# Mutating a nanobody against a strand surface of the minor tail protein

The nanobody covered a patch of the minor tail protein made mostly of beta strands, along with a little adjoining loop. The surface mixed exposed valine, leucine and isoleucine side chains with charged residues and backbone groups available for hydrogen bonding.

Target sequence: MSRRLPASDPRVVGGTYFSGYWRMEYVVLEMDTVGDLTWFTVGWQDDRITTHCTAWDPRRDRVISQPSP

Starting nanobody (VHH, 118 residues): QVQLQESGGGLVQAGGSLRLSCAASGSISSILLTGWYRQAPGKEREFVAAISSRGSTAYADSVKGRFTISRDNAKNTVYLQMNSLKPEDTAVYYCAVVLKSNLSIAYWGQGTQVTVSS

In silico complex, binder last:
Amino acid sequence: MSRRLPASDPRVVGGTYFSGYWRMEYVVLEMDTVGDLTWFTVGWQDDRITTHCTAWDPRRDRVISQPSP
Amino acid sequence: QVQLQESGGGLVQAGGSLRLSCAASGSISSILLTGWYRQAPGKEREFVAAISSRGSTAYADSVKGRFTISRDNAKNTVYLQMNSLKPEDTAVYYCAVVLKSNLSIAYWGQGTQVTVSS
């Protein structure tokens, strides 16, 4: 596993989260780390698929659900 | 509520092509997007490509330019056209669906084996 997120970032593939910045729920489809940045491919509640490297903001972002271990 | 049937896998020489199909049945109106994942022996399952119900797409960097995801709404089938295949593409390929209601990856197909010989 070459992906490294900060310990405070809870995101995993298959997890569902709320973005405080976009005010919308999303599911993580892929995480890919290039250098110090982790790129997230996500499916949005409004039927878009996008790729971002946006950091987790624990004040505004929320975990909605995560896949079972 | 949703059943997925993958097909189209097989043995192909490097540089060859295959087209995988993922036919959906049941509560298909509940599907937000359909994706392909793959898992090679000894490796974690990895994302390949996805297409949303309104046609938005994404690809893993390792397959961009070689693979194309598409959808036939009349057949409720999502396709993965795989060109310029490499031995590194050898894996079991799974289709999966994300539901509109809770954005979960809720249903997985049984998998189809793709083997690329050198």

Numbering runs sequentially along each chain and follows no antibody scheme. Every structure and binding verdict here came from computation, not experiment.

In the starting model, the binder's CDR1 and CDR2 gathered around target Asp47, Arg48 and Ile49. Framework residues Tyr37 and Phe47 met target Leu29, while CDR3 reached target Thr16, Glu25 to Val27, and Gln45. Each round mutated the best design so far and was compared with it.

## CDR1 beside target Leu29 and Ile49

Round 1 introduced p.Leu33Tyr in CDR1 and gave a poorer predicted binder. The leucine had rested against target Leu29 and Ile49. Tyrosine gave up Leu29, touched Gly43 and Asp47 to Ile49, and hydrogen bonded to the backbone of Trp44 and Arg48. Meanwhile, binder Ser52 and Ser56 lost their packing with Ile49. The larger ring may have gained its contacts at its neighbours' expense.

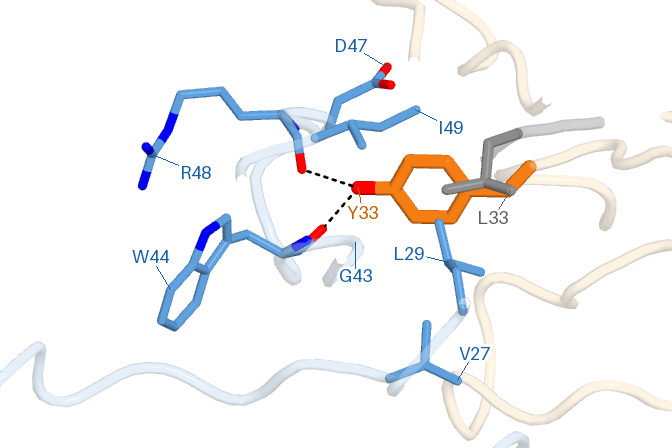
The p.Leu33Tyr site, with the old side chain gray, the new one orange, and target residues including Leu29, Trp44 and Ile49 blue. Dashes in these pictures mark polar contacts in a single prediction; the text counts only contacts that most of the models share.

In round 2, p.Leu33Ile + p.Ile105Val was predicted to be tolerated, with essentially no change. Ile33 kept target Leu29 and Ile49 and added Gly43, as might suit another aliphatic residue of the same size. In CDR3, Val105 lost a faint contact with target Gly14, and binder Ser104 gained a hydrogen bond to target Thr16. The starting design stayed in place.

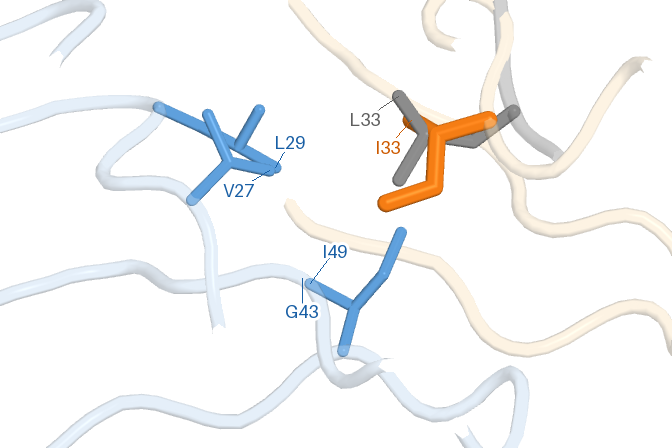
The p.Leu33Ile mutation near target Val27, Leu29, Gly43 and Ile49.

## CDR2 along target Arg48 and Ile49

Round 3 tested p.Ser56Leu, and predicted affinity was far lower. The CDR2 serine had lain against target Arg48 and Ile49 and hydrogen bonded to the Ile49 backbone. With leucine, the model could not place the nanobody reliably. A bulkier, nonpolar side chain probably fitted poorly so close to the target's backbone.

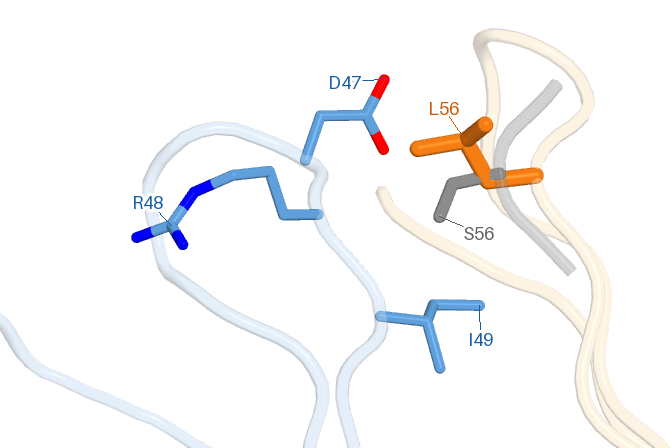
The p.Ser56Leu mutation beside target Asp47, Arg48 and Ile49.

Round 4's p.Ser56Asp was predicted to be advantageous and became the best design so far. Aspartate kept both the packing and the backbone hydrogen bond with target Ile49, though the Arg48 contact dropped away and binder Ser52 lost a hydrogen bond to target Asp47. These contacts did not explain the gain. A negative charge may have eased repulsion between binder Arg54 and target Arg48, but no salt bridge appeared.

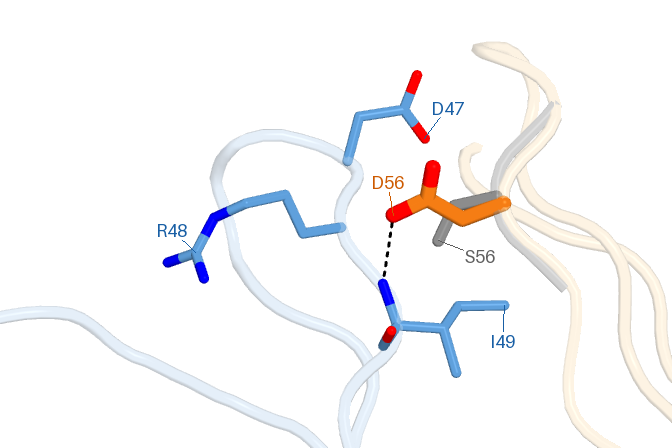
The p.Ser56Asp mutation with target Asp47, Arg48 and Ile49.

## The rim around target Gln45 and Asp47

With p.Leu32Gly in round 5, the nanobody was less likely to bind, by the model. The CDR1 leucine had leaned on target Asp47, which glycine only grazed. Binder Leu103 picked up target Val27 and Trp44, evidently without making up the difference. Removing the side chain probably cost useful packing and may also have loosened the loop.

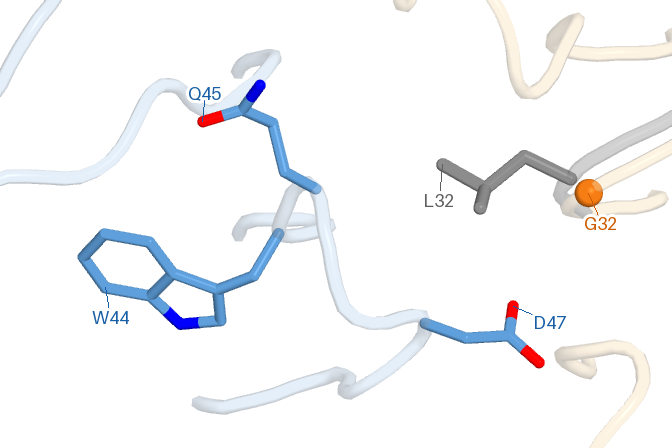
The p.Leu32Gly mutation near target Trp44, Gln45 and Asp47.

Round 6 made p.Leu103Thr in CDR3, which was predicted to be severely damaging. Leucine had nestled among target Thr16, Glu25, Tyr26 and Gln45. Threonine retained the backbone hydrogen bond to Thr16 but none of that packing, suggesting that it was too short and polar for the site. Even polar target residues offer carbon surfaces that a leucine can cover.

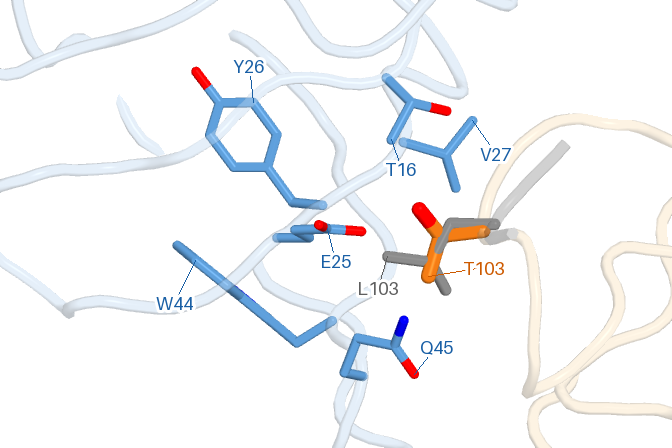
The p.Leu103Thr mutation among target Thr16, Glu25, Tyr26 and Gln45.

## CDR2 over target Asp47 and Ile49

In round 7, p.Ser52Leu produced a far poorer predicted binder. This CDR2 serine had sat against target Asp47 and Ile49 while hydrogen bonding to the Asp47 backbone. The leucine variant had no dependable bound arrangement. Leucine lacks a hydroxyl and needs more room, and either difference could have disrupted such a close approach.

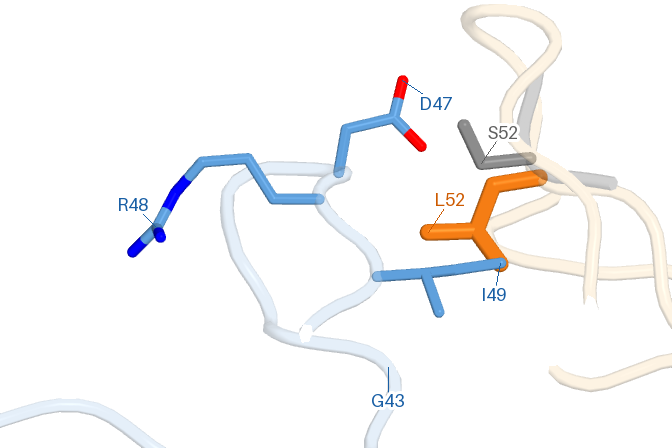
The p.Ser52Leu mutation facing target Gly43, Asp47, Arg48 and Ile49.

Round 8 combined p.Ala50Ile + p.Asp56Tyr, and predicted affinity fell sharply. Ala50 had only brushed target Leu29 and Ile49, whereas isoleucine pressed against Leu29. Tyr56 touched target Arg48 and Ile49 but lost the backbone hydrogen bond. Binder Ser52 and Arg54 gained a hydrogen bond and a salt bridge, respectively, to target Asp47, while binder Val98 left target Val27. Added bulk may have shifted the fit, though neither mutation could be blamed alone.

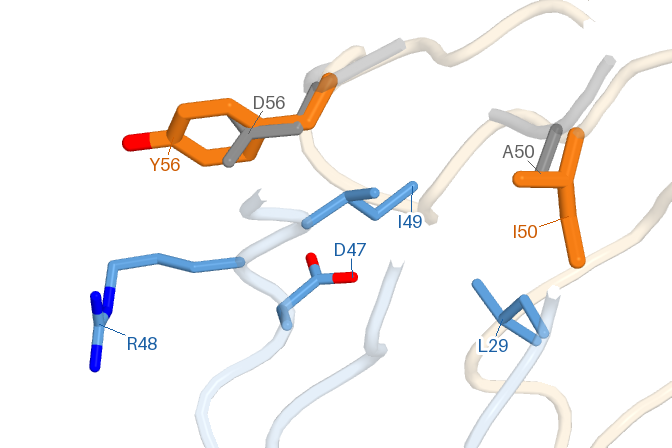
The p.Ala50Ile + p.Asp56Tyr pair with target Leu29, Asp47, Arg48 and Ile49.

## CDR3 between target Thr16 and Val27

Round 9's p.Asn102Gln left predicted affinity about the same and was not kept. Both amides made only glancing contact with target Thr16, although neighbouring binder Leu103 now reached target Val27. The position seemed peripheral enough to accept a slightly longer side chain.

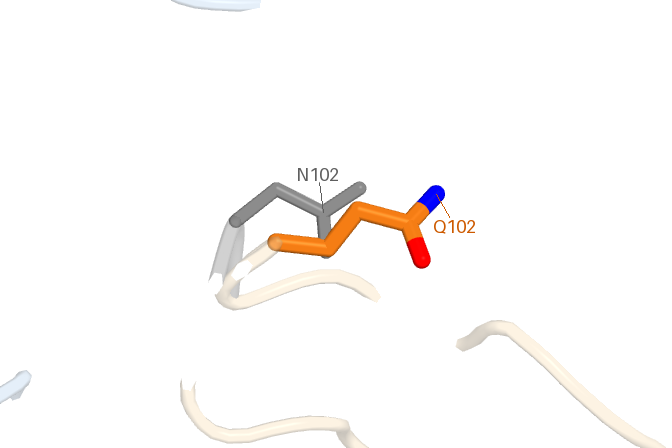
The p.Asn102Gln mutation, with no target residue close enough to be drawn.

For round 10, p.Ser53Arg + p.Leu103Val was predicted to be damaging. In CDR2, Ser53 had hydrogen bonded to target Asp47 through both backbone and side chain, but arginine scarcely reached it despite the opposite charge. Val103 kept the backbone bond to target Thr16 and most of the packing, exchanging Thr16 for Val27. Binder Leu32 gained target Gln45, and binder Ile105 lost target Gly14. The missing Asp47 bonds were a plausible cost, but the mutations were not separated.

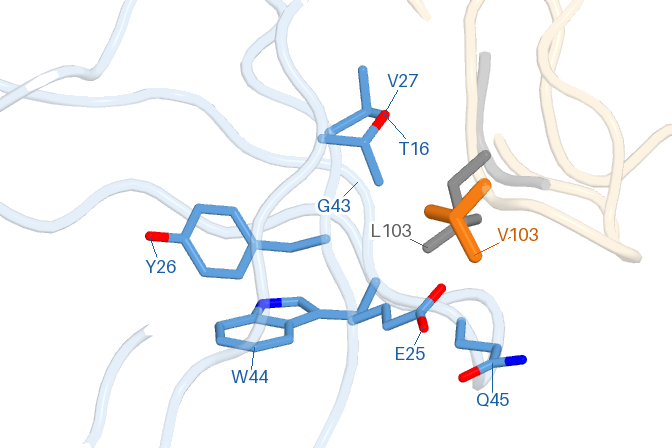
The p.Leu103Val mutation among target Thr16, Glu25, Tyr26, Val27 and Gln45.

Round 11 tried p.Leu103Trp, making binding much less likely by the model. In place of leucine's fit against target Thr16, Glu25, Tyr26 and Gln45, there was no convincing complex. Hydrophobicity alone apparently did not suffice, and the broad indole ring may have been the wrong shape.

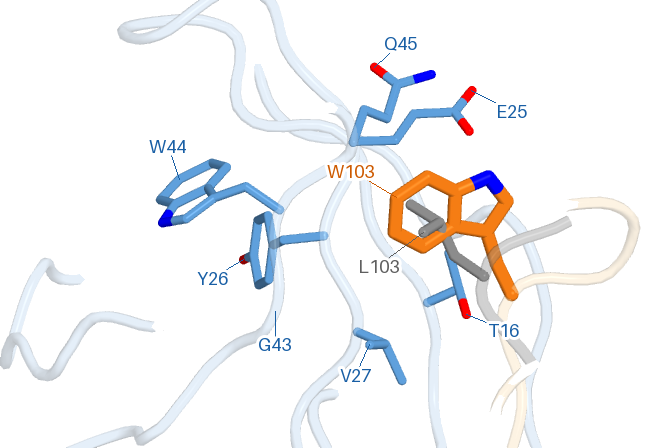
The p.Leu103Trp mutation with target Thr16, Glu25, Tyr26, Trp44 and Gln45.

Round 12 substituted p.Leu103Gln and yielded a much poorer predicted binder. The model again failed to settle on a placement, so no new contacts could be trusted. Glutamine is near leucine in size but ends in a polar amide, suggesting that the hollow by target Tyr26 preferred nonpolar character as well as suitable dimensions.

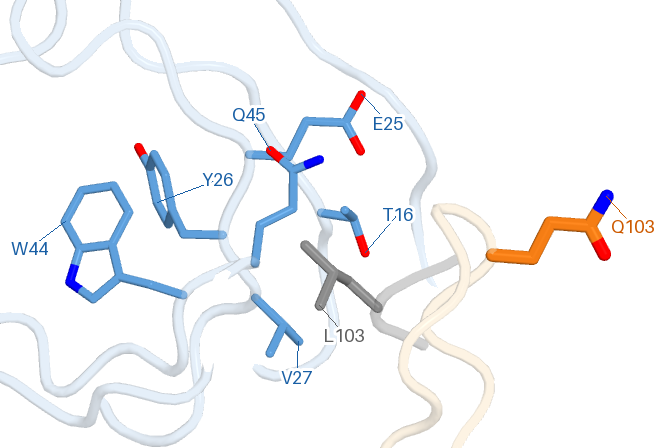
The p.Leu103Gln variant laid onto the earlier design's pose, near target Thr16, Glu25, Tyr26 and Gln45.

In round 13, p.Val98Pro was predicted to be highly damaging. Valine, near the start of CDR3, had contacted target Val27, while the proline variant could not be positioned with confidence. Proline restricts the backbone and removes an amide hydrogen, so it may have distorted the base of the loop.

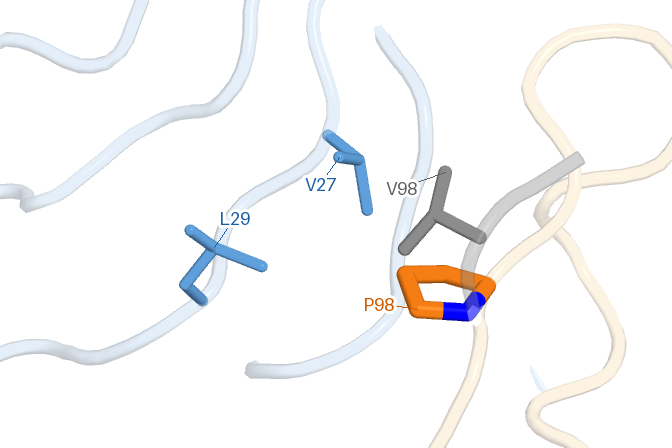
The p.Val98Pro mutation opposite target Val27 and Leu29.

## CDR2 and CDR3 across the strands

Round 14 paired p.Arg54His + p.Asp56Ile, and predicted affinity was much lower. Arg54 had lain along target Asp47 and Arg48, with a backbone hydrogen bond to Asp47, and Asp56 had bonded to the target Ile49 backbone. No reliable binding geometry emerged for the pair. Another nonpolar residue at 56 fitted the earlier pattern, but the histidine's share remained unknown.

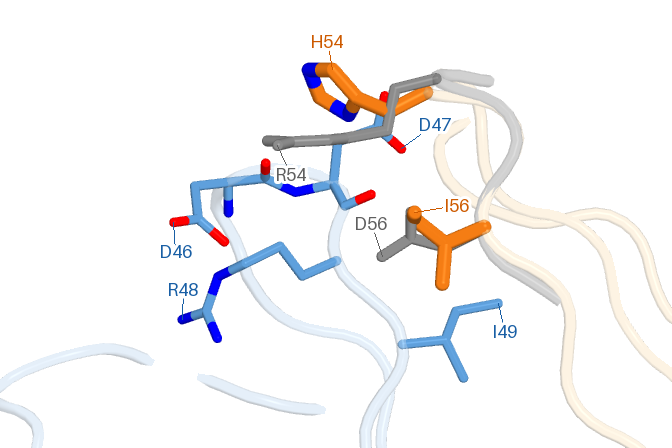
The p.Arg54His + p.Asp56Ile variant laid onto the earlier design's pose, beside target Asp46 to Ile49.

Round 15 brought p.Thr57Ile + p.Ala106Phe, a better predicted binder that became the best design so far. In CDR2, Ile57 lost threonine's slight contact with target Ile49. In CDR3, where alanine had made no consistent contact, Phe106 spread over target Gly14, Val27 and Leu29. An aromatic ring suits such a nonpolar patch, making it the likelier contributor, though it was not tested alone.

The rest of the interface adjusted too. Binder Lys100 formed a salt bridge with target Asp47, Ser104 hydrogen bonded to target Thr16, and Asp56 touched target Arg48. Binder Leu33, Val98 and Leu103 lost their packing with target Ile49, Val27 and Thr16, respectively.

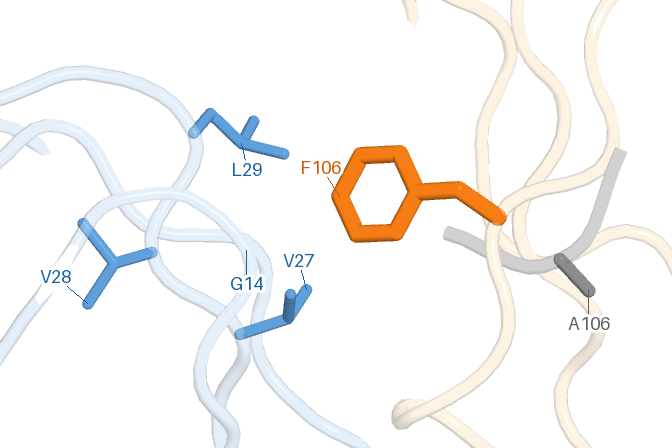
The p.Ala106Phe mutation over target Gly14, Val27, Val28 and Leu29.

After p.Asp56Ser + p.Phe106Arg in round 16, the design was far less likely to bind, by the model. No credible complex remained to preserve Asp56's hold on target Arg48 and Ile49 or Phe106's cover of Gly14, Val27 and Leu29. Serine had been workable at 56 in the starting design, so a charge on the nonpolar patch was the stronger suspect, although both changes may have contributed.

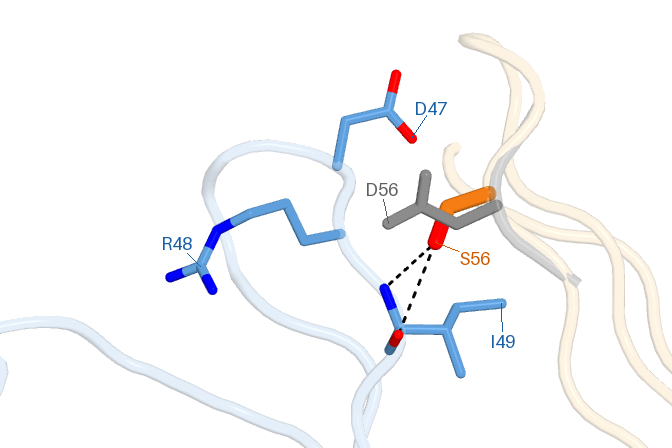
The p.Asp56Ser mutation beside target Asp47, Arg48 and Ile49.

Round 17's p.Ile51Ala + p.Leu103Trp was predicted to be very damaging. CDR2 position 51 only skimmed target Ile49 before and after. Trp103 kept leucine's packing partners and added target Thr16, Val27 and Trp44, but exchanged the backbone bond to Thr16 for a hydrogen bond to Glu25. Binder Leu33 moved from target Leu29 to Gly43 and Ile49, and Ser52 gained packing with target Asp47. The Lys100 salt bridge and Asp56's contact with target Arg48 disappeared. As round 11 suggested, tryptophan may have disturbed the wider fit, though the alanine could also have weakened CDR2.

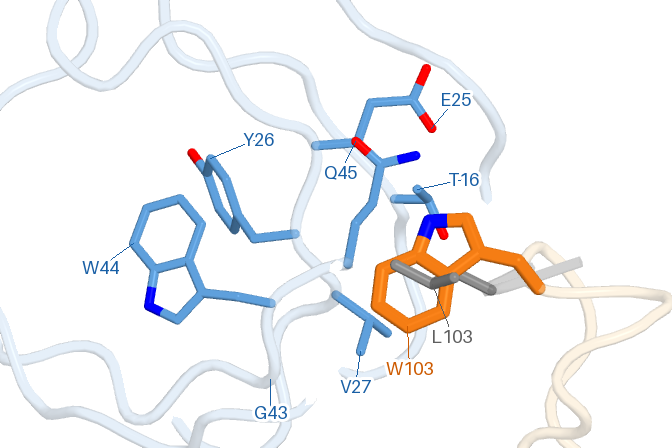
The p.Leu103Trp mutation among target Thr16, Glu25, Tyr26, Val27, Trp44 and Gln45.

## The whole interface

The best design overall came from round 15 and carried p.Ser56Asp + p.Thr57Ile + p.Ala106Phe. It was a far better predicted binder than the starting nanobody, with a confidently modelled interface.

Final sequence: QVQLQESGGGLVQAGGSLRLSCAASGSISSILLTGWYRQAPGKEREFVAAISSRGDIAYADSVKGRFTISRDNAKNTVYLQMNSLKPEDTAVYYCAVVLKSNLSIFYWGQGTQVTVSS

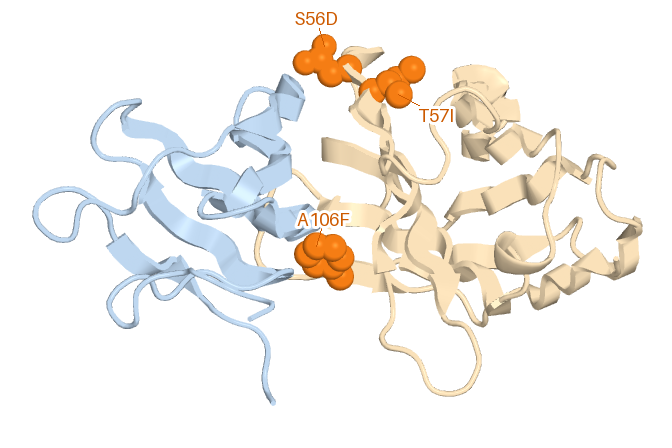
The whole final complex, with the target pale blue, the binder pale orange, and the side chains of p.Ser56Asp + p.Thr57Ile + p.Ala106Phe as orange spheres.

Along target Asp47 to Ile49, the predictions favored small, hydrogen-bonding binder residues: serine at 52, aspartate ahead of serine at 56, and probably serine at 53. Binder Leu32, Arg54 and Lys100 also surrounded target Asp47, with the lysine supplying a salt bridge.

Across the strands, they favored well-fitted nonpolar side chains. That meant leucine at binder 103 against target Glu25, Tyr26 and Gln45, leucine or isoleucine at 33 against target Leu29, and probably phenylalanine at 106 over target Gly14, Val27 and Leu29. Framework Tyr37 and Phe47 also met target Leu29 but were never varied.

The predictions argued against bulky residues at binder 52 and 56, tyrosine at 33, glycine at 32, proline at 98, polar or oversized replacements at 103, and probably arginine at 106. Extra contacts at one position were a poor guide when they came with losses elsewhere in the interface.